This site on ribosomal protein L11 methyltransferase from Gammaproteobacteria posed a problem of mixed chemistry. Aliphatic side chains on its helices lay beside a strand edge with exposed backbone groups, a tryptophan and several charged residues. A binder had to cover the greasy surface while accommodating the polar groups around it.

Target sequence: MVANILAGPLRELAPIISTLPRQGGHLGLSGVLATQADSVAQAYQEQFTLDPVAEKEEWCRITGVKK

Starting minibinder, 94 residues: MSEEEIVRIIERILKELEEAAKDPNVSSVRLVVALQVMIKIVKAIKKAIKNPYYRRLLAKYIREFEKLFAKVLKKVPPSKQKKVIEEFAKVKID

In silico complex, binder last:
Amino acid sequence: MVANILAGPLRELAPIISTLPRQGGHLGLSGVLATQADSVAQAYQEQFTLDPVAEKEEWCRITGVKK
Amino acid sequence: MSEEEIVRIIERILKELEEAAKDPNVSSVRLVVALQVMIKIVKAIKKAIKNPYYRRLLAKYIREFEKLFAKVLKKVPPSKQKKVIEEFAKVKID
């Protein structure tokens, strides 16, 4: 079962994605399973000040501000 | 991470999602969300790619992601399509 469709891509592309927002700019990623949200967030925490991971219904959002 | 490496990764992801679309055990709702997120991300990455050959490849891959999205969206019940659209609106790269 490939229920984890986005976690791998978001981790793998984190180096390029992290360069895209300007300093003070916003990142918002969604569609991540709760079981994988922390793993994905770890890929962004060096470059962003992240909000606590928010779970709404069945989705986790990873949000933050570019350092 | 080189531009070549970025493009190679995106092509691999496209192929993985194409295979996921053939798997009856994969949720169409989750797949549509994933495709919408990837389309937005790849469009943003493309703006940052300088080599015109790689920009053209990314434009091609974006069209492939969009075709797959349209195909899978037909499997999503109308009652769930609003939820999919709401989730797409939350993807942000500013």

All structures and effects described here were computed, and none was confirmed by experiment.

In the starting model, the binder's first two helices lay against target I5, L6, P9, L13, I16 and I17. Its fourth helix reached target E57 and W59, and its terminal strand paired with target H26 and G28. Each design was compared with the working design, the best obtained up to that point. Swaps always refer to binder residues.

## Design 1: two leucines

The I9L+A34L variant was predicted to bind far more weakly than the working design. Binder I9 had rested on target E12 and L13, and binder A34 on target I5 and L6. No reliable pose emerged for the variant. Crowding at position 34 was plausible, but neither swap was tested alone.

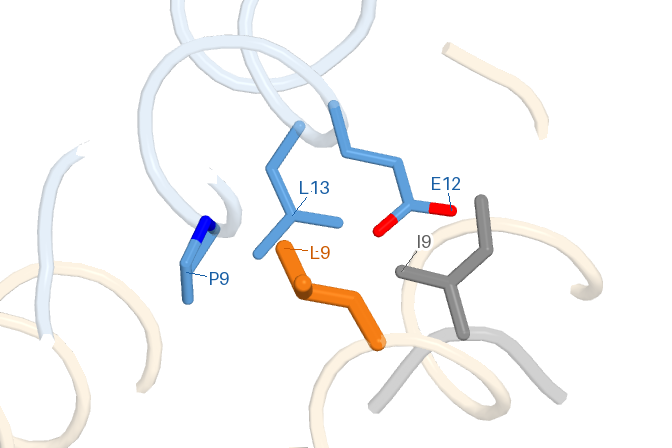
I9L near target P9, E12 and L13, with the variant laid onto the earlier pose (old side chain gray, new orange, target residues blue). The close-ups each come from a single predicted structure, whose polar contacts are dashed; a bond that most other predictions lack is treated as absent in the text.

## Design 2: a loop and the second helix

N25I+V33K performed on par with the working design in the prediction. Isoleucine grazed target V2, where asparagine had made no steady contact. Lysine lay on target W59 as valine had, its methylene groups presumably supplying similar nonpolar surface.

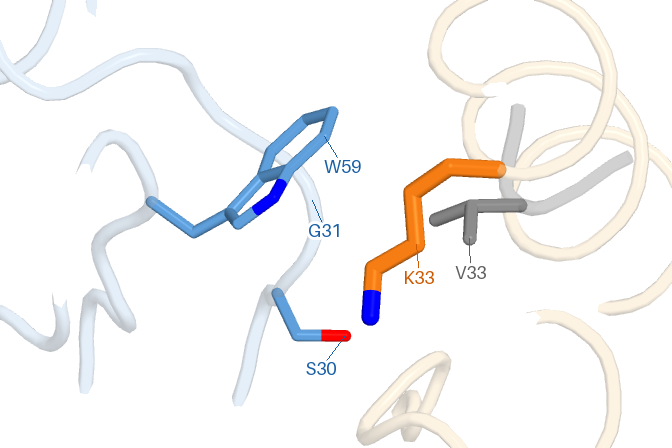
V33K with target S30, G31 and W59.

## Design 3: glutamine and glycine

I10Q+A34G was expected to leave the binder just as able to bind. Glutamine only brushed target L13, which isoleucine had packed against, and glycine kept little of alanine's contact with target I5 and L6. New contacts from binder S27 and V29 to target E58 may have compensated.

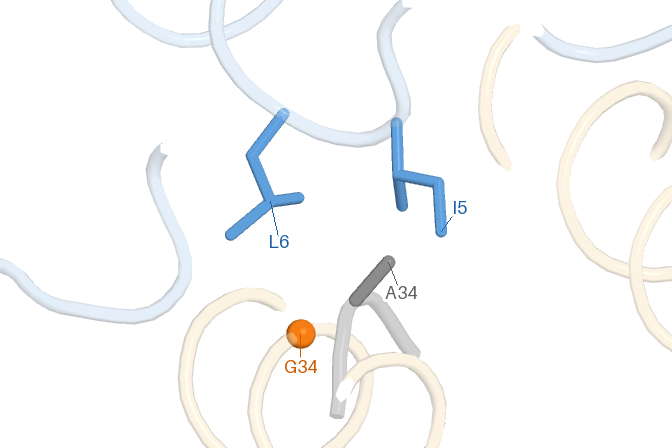
A34G with target I5 and L6.

## Design 4: a charge in the loop

With N25D, predicted binding was unaffected. Neither the amide nor the carboxylate engaged the target steadily, which probably explained why the added charge mattered little.

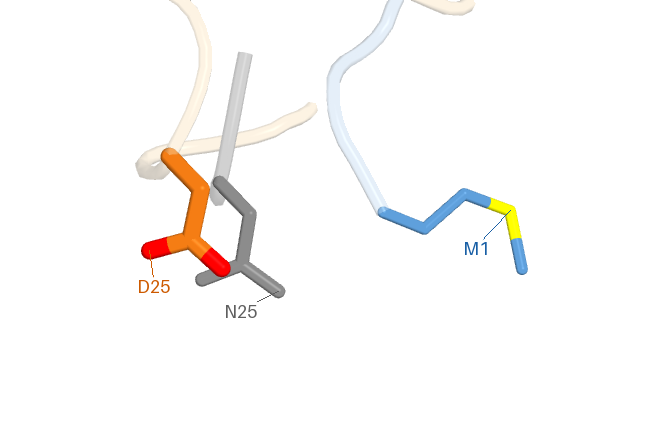
N25D with target M1.

## Design 5: removing a methyl group

A34G alone was predicted to bind about as well as the working design. Glycine made only marginal contact with target I5 and L6, so the alanine methyl group that had packed there appeared dispensable.

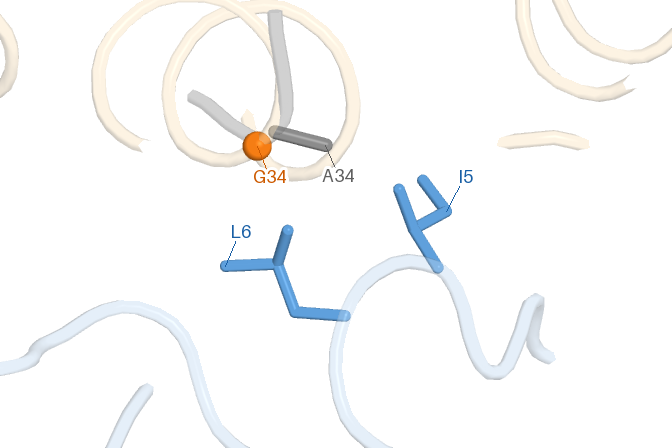
A34G on its own, with target I5 and L6.

## Design 6: two neutral polar side chains

The modelled performance of R30Q+D94S matched that of the working design. Binder R30 had hydrogen-bonded to the backbone of target A3 and packed on target L33 and W59, whereas glutamine merely skimmed them. Serine preserved the backbone hydrogen bonds from position 94 to target R22 and H26. Neither original charge seemed essential.

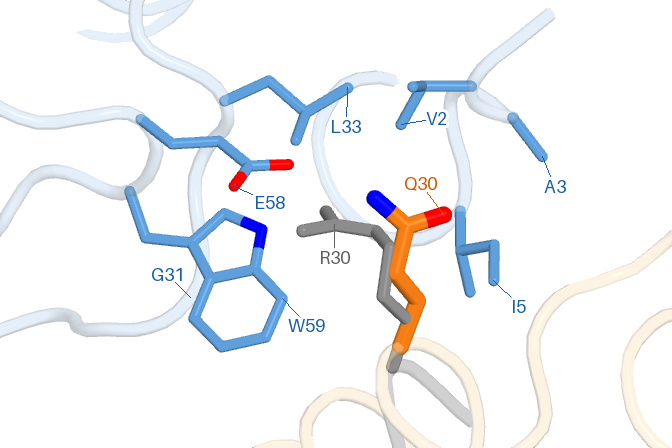
R30Q with target V2, A3, I5, L33, E58 and W59.

## Design 7: the last residue

D94V was expected to leave binding much as it was. Valine gave up aspartate's hydrogen bond to target R22 and its packing on target H26, but retained the backbone pairing with H26. That pairing, which needs no particular side chain, may have been what counted.

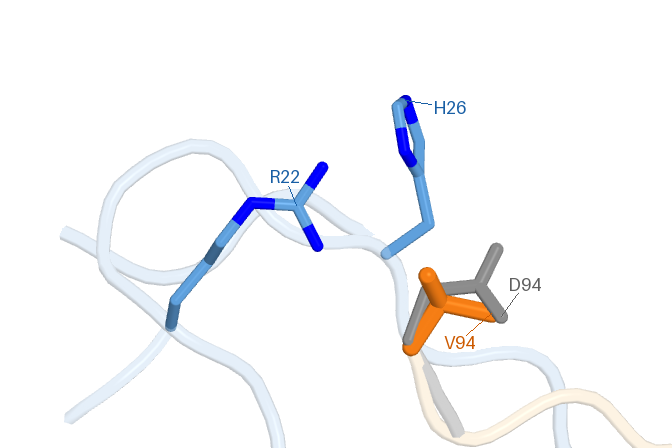
D94V with target R22 and H26.

## Design 8: a hydroxyl for a methyl

For V26T, the computed result was unchanged binding. Threonine, similar in shape to valine but more polar, lost steady contact with target V2. This loop contact apparently contributed little.

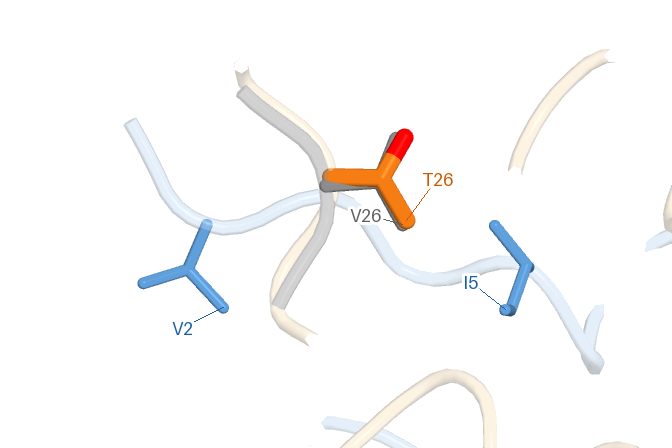
V26T with target V2 and I5.

## Design 9: the first helix and the strand

I13A+V91R was predicted to bind more weakly than the working design. Alanine still reached target P9 but no longer target L13. Arginine hydrogen-bonded to target S30, which valine had hardly touched, yet brought its positive charge near target R61. The backbone bond between binder K92 and target G28 also vanished. Lost packing, repulsion or disturbed pairing could each have contributed.

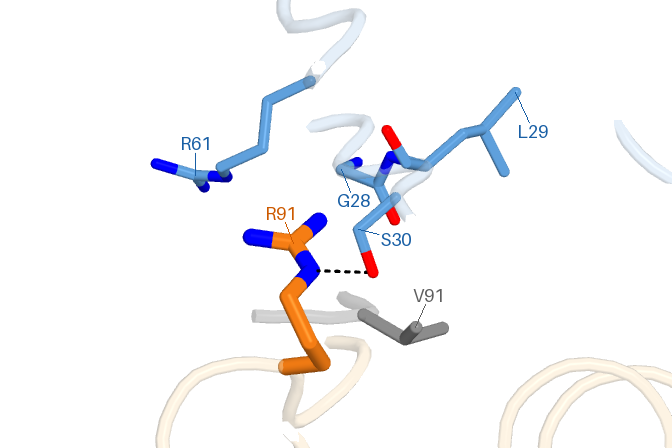
V91R with target G28, L29, S30 and R61.

## Design 10: a ring and a carboxylate

A34F+I93E performed worse than the working design in the prediction. Phenylalanine traded alanine's contact with target I5 for target L10 and G31, while binder V37 and M38 lost their packing on target L6, as though the ring had wedged them away. Glutamate, poorly suited to a nonpolar patch, abandoned isoleucine's contacts with target L20 and P21. The pairing with target G28 was lost too, and either swap could have been responsible.

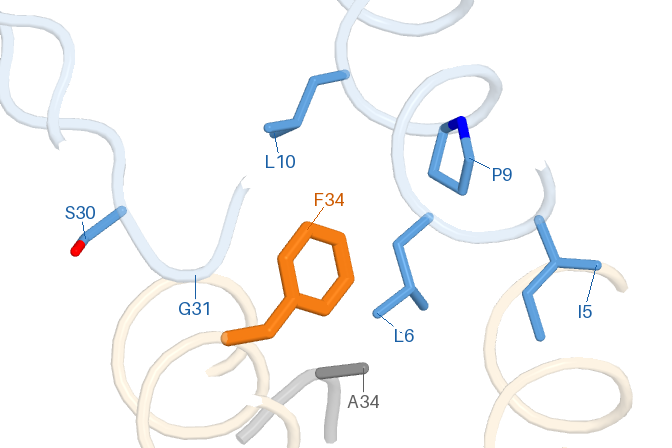
A34F with target I5, L6, P9, L10, S30 and G31.

## Design 11: methionine and asparagine

L17M+V33N was expected to leave the binder equally able to bind. Flexible methionine settled on target I5, which leucine had scarcely reached. Asparagine kept valine's contact with target W59 and hydrogen-bonded to the backbone of target G31. The added contacts brought no evident net benefit.

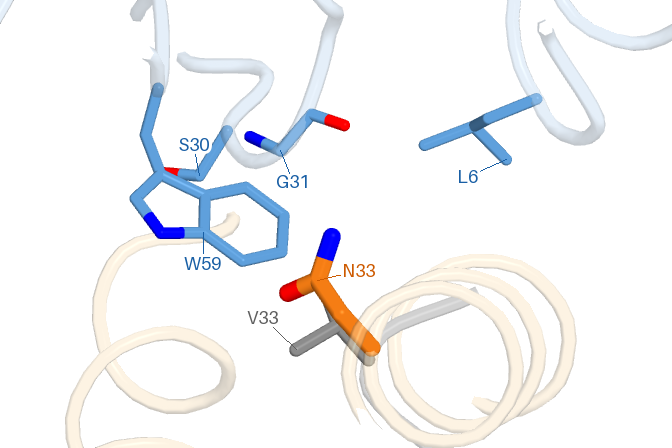
V33N with target L6, S30, G31 and W59.

## Design 12: a ring at position 10

I10F left predicted binding unaffected. Phenylalanine packed on target L13 just as isoleucine had, and binder I13 lost its own contact with that leucine. The larger side chain seemed mainly to redistribute the packing.

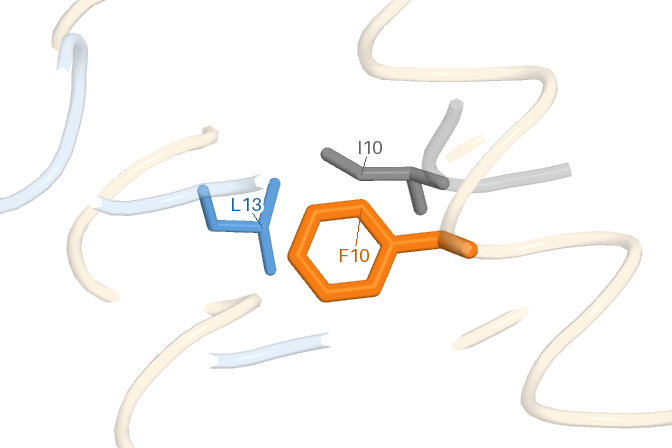
I10F with target L13.

## Design 13: a ring at position 9

The I9F variant was predicted to bind more strongly and became the working design. Phenylalanine kept isoleucine's contacts with target E12 and L13 and extended to target P9. Aromatic faces pack well on proline rings, which offered a plausible explanation. The wider interface also adjusted: binder L17 packed on target I5 and binder E87 formed a salt bridge with target K56, while binder M1 and I10 lost contacts.

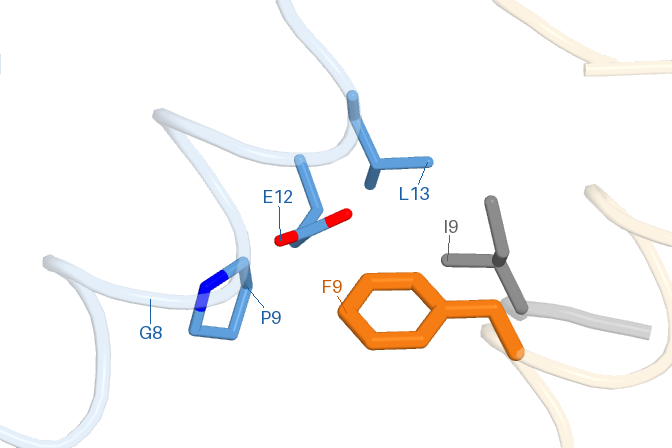
I9F with target G8, P9, E12 and L13.

## Design 14: two aromatic side chains

In the prediction, V37Y+I93F performed far worse than the working design, which now carried F9. Tyrosine reached beyond valine's partner, target L6, to target L10, L29 and S30, hydrogen-bonding to the S30 backbone. Phenylalanine added target I17 and L27 to isoleucine's contacts with target L20 and P21. However, binder F9 left target P9, and a salt bridge between binder R30 and target E58 broke. The added bulk may have displaced the binder, though neither ring could be singled out.

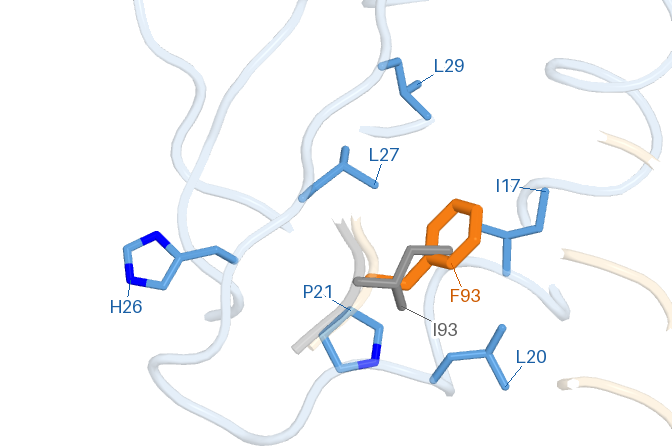
I93F with target I17, L20, P21, H26, L27 and L29.

## Design 15: leucine in the fourth helix

K83L was expected to leave binding essentially unchanged. The lysine's salt bridge with target E57 gave way to leucine packing on target W59. Nonpolar contact with the indole ring may have offset the lost charge pair.

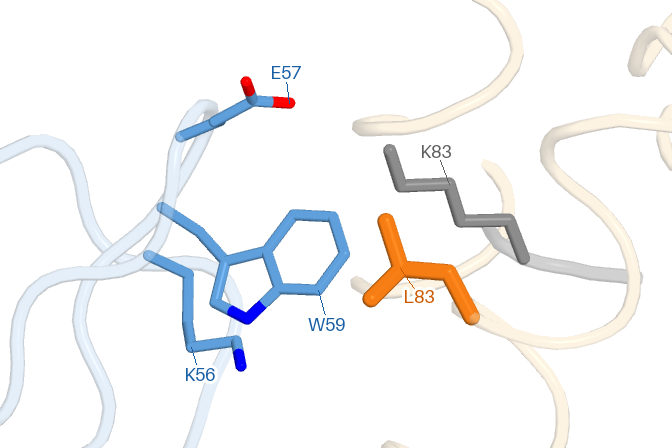
K83L with target K56, E57 and W59.

## Design 16: two amides

The computed result for V33N+I45Q was much poorer binding. Binder V33 had packed on target G31 and W59, and binder I45 on target L13 and I16, but the variant could not be placed with confidence. Since V33N had been tolerated in design 11, suspicion fell on the polar glutamine facing an aliphatic patch. That earlier design had a different background, so the attribution remained tentative.

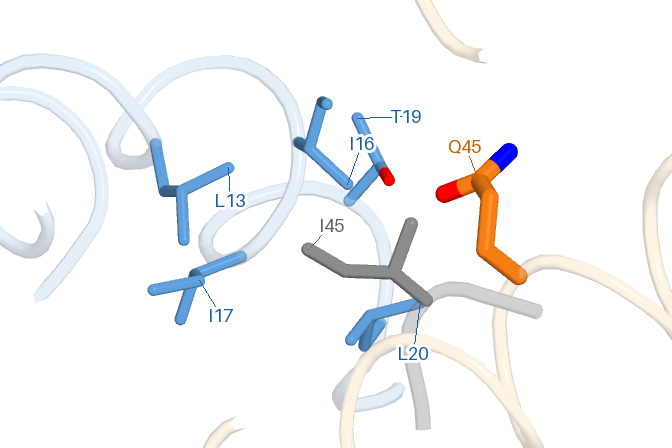
I45Q with target L13, I16, I17, T19 and L20.

## Design 17: glutamine in the fourth helix

K83Q was predicted to bind more weakly than the working design. A neutral hydrogen bond replaced the salt bridge to target E57. Binder F88 also lost its packing on target W59, and backbone bonds from binder F88 and K90 to target G31 and S30 disappeared. Because leucine had been tolerated here, this wider loosening was a likelier cause than loss of charge alone.

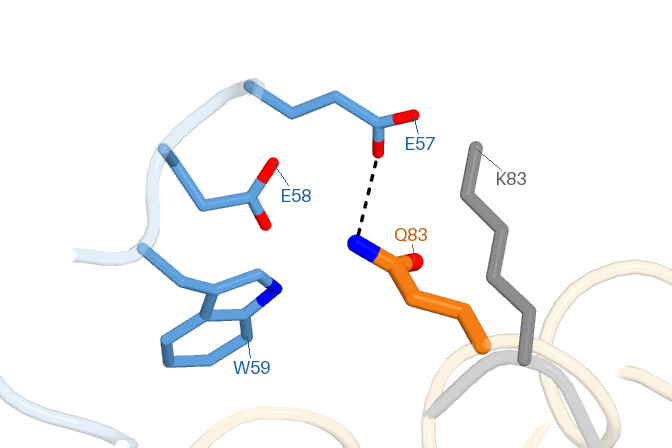
K83Q with target E57, E58 and W59.

## Design 18: valine and histidine

I6V+F88H outperformed the working design in the prediction and took its place, retaining F9. Valine packed on target I16 as isoleucine had. Histidine preserved phenylalanine's packing on target K56 and W59 and its backbone bond with target G31, and added a hydrogen bond to target E57. A polar ring plausibly suited this mixed aromatic and charged surface. Binder M1 and I10 also regained their contacts, although binder F9 slipped off target P9. The gain could not be assigned to either swap alone.

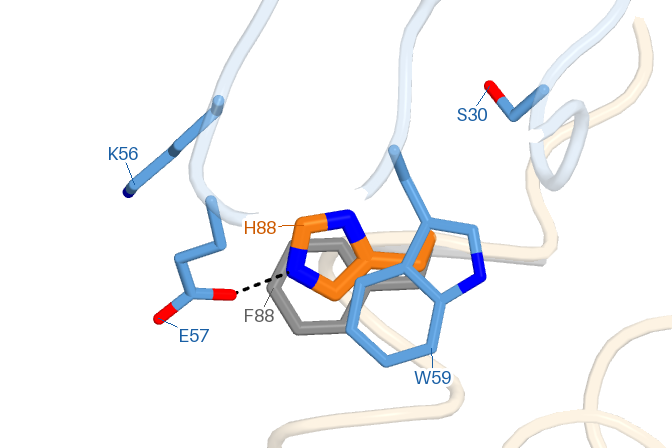
F88H with target S30, K56, E57 and W59.

## Design 19: histidine and glutamate

R30H+I45E was expected to leave the binder less able to bind, and the working design was kept. Histidine reduced arginine's salt bridge with target E58 to a hydrogen bond, while keeping contact with target L33 and adding target W59. Glutamate still lay against target I16, now presenting a charge to a nonpolar side chain. That mismatch echoed design 16, although the swap at position 30 may also have contributed.

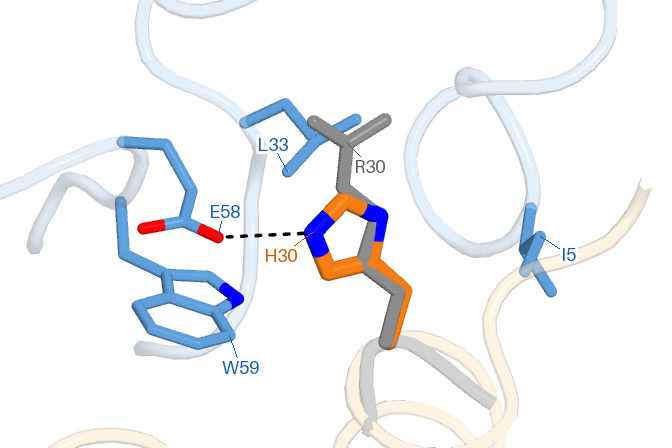
R30H with target I5, L33, E58 and W59.

## What the site asked of a binder

The best design overall was design 18, carrying I6V+I9F+F88H. It had a confidently modelled interface and was predicted to bind far better than the starting design.

Final sequence: MSEEEVVRFIERILKELEEAAKDPNVSSVRLVVALQVMIKIVKAIKKAIKNPYYRRLLAKYIREFEKLFAKVLKKVPPSKQKKVIEEHAKVKID

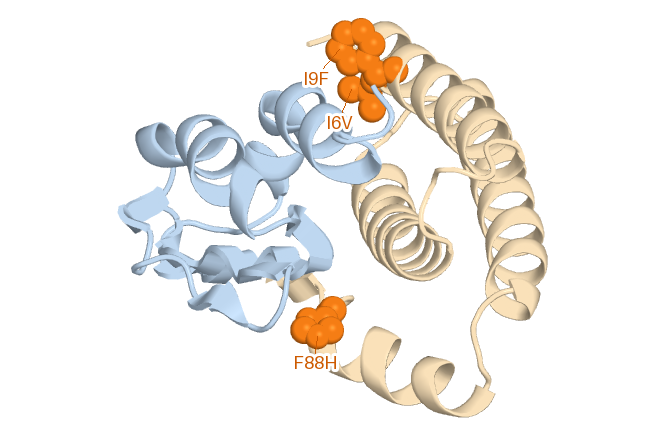
The final complex, with the target pale blue, the binder pale orange and side chains that differ from the start shown as orange spheres.

The predictions favored nonpolar coverage of the target helices. At binder position 9, phenylalanine against target E12 and L13 was the only swap to improve predicted binding alone. The favored design also kept aliphatic residues at binder positions 6, 13 and 45 against target P9, L13 and I16, compact ones at 34 and 37 against target L6, and isoleucine at 93 against target L20 and P21.

Along the target's strands, the predictions favored intact backbone pairing with target H26, G28, S30 and G31. Histidine at binder position 88, introduced together with V6, supplied both a ring for target W59 and a hydrogen bond for target E57. Binder positions 10, 25, 26 and 94 tolerated varied side chains.

The predictions disfavored glutamine at binder position 83. They also argued against added bulk at 34 or 37, polar residues at 45, glutamate or phenylalanine at 93, and arginine at 91 beside target R61, although these warnings all came from paired swaps. Extra contacts were no guarantee of better predicted binding, especially when existing packing or backbone pairing was lost in exchange.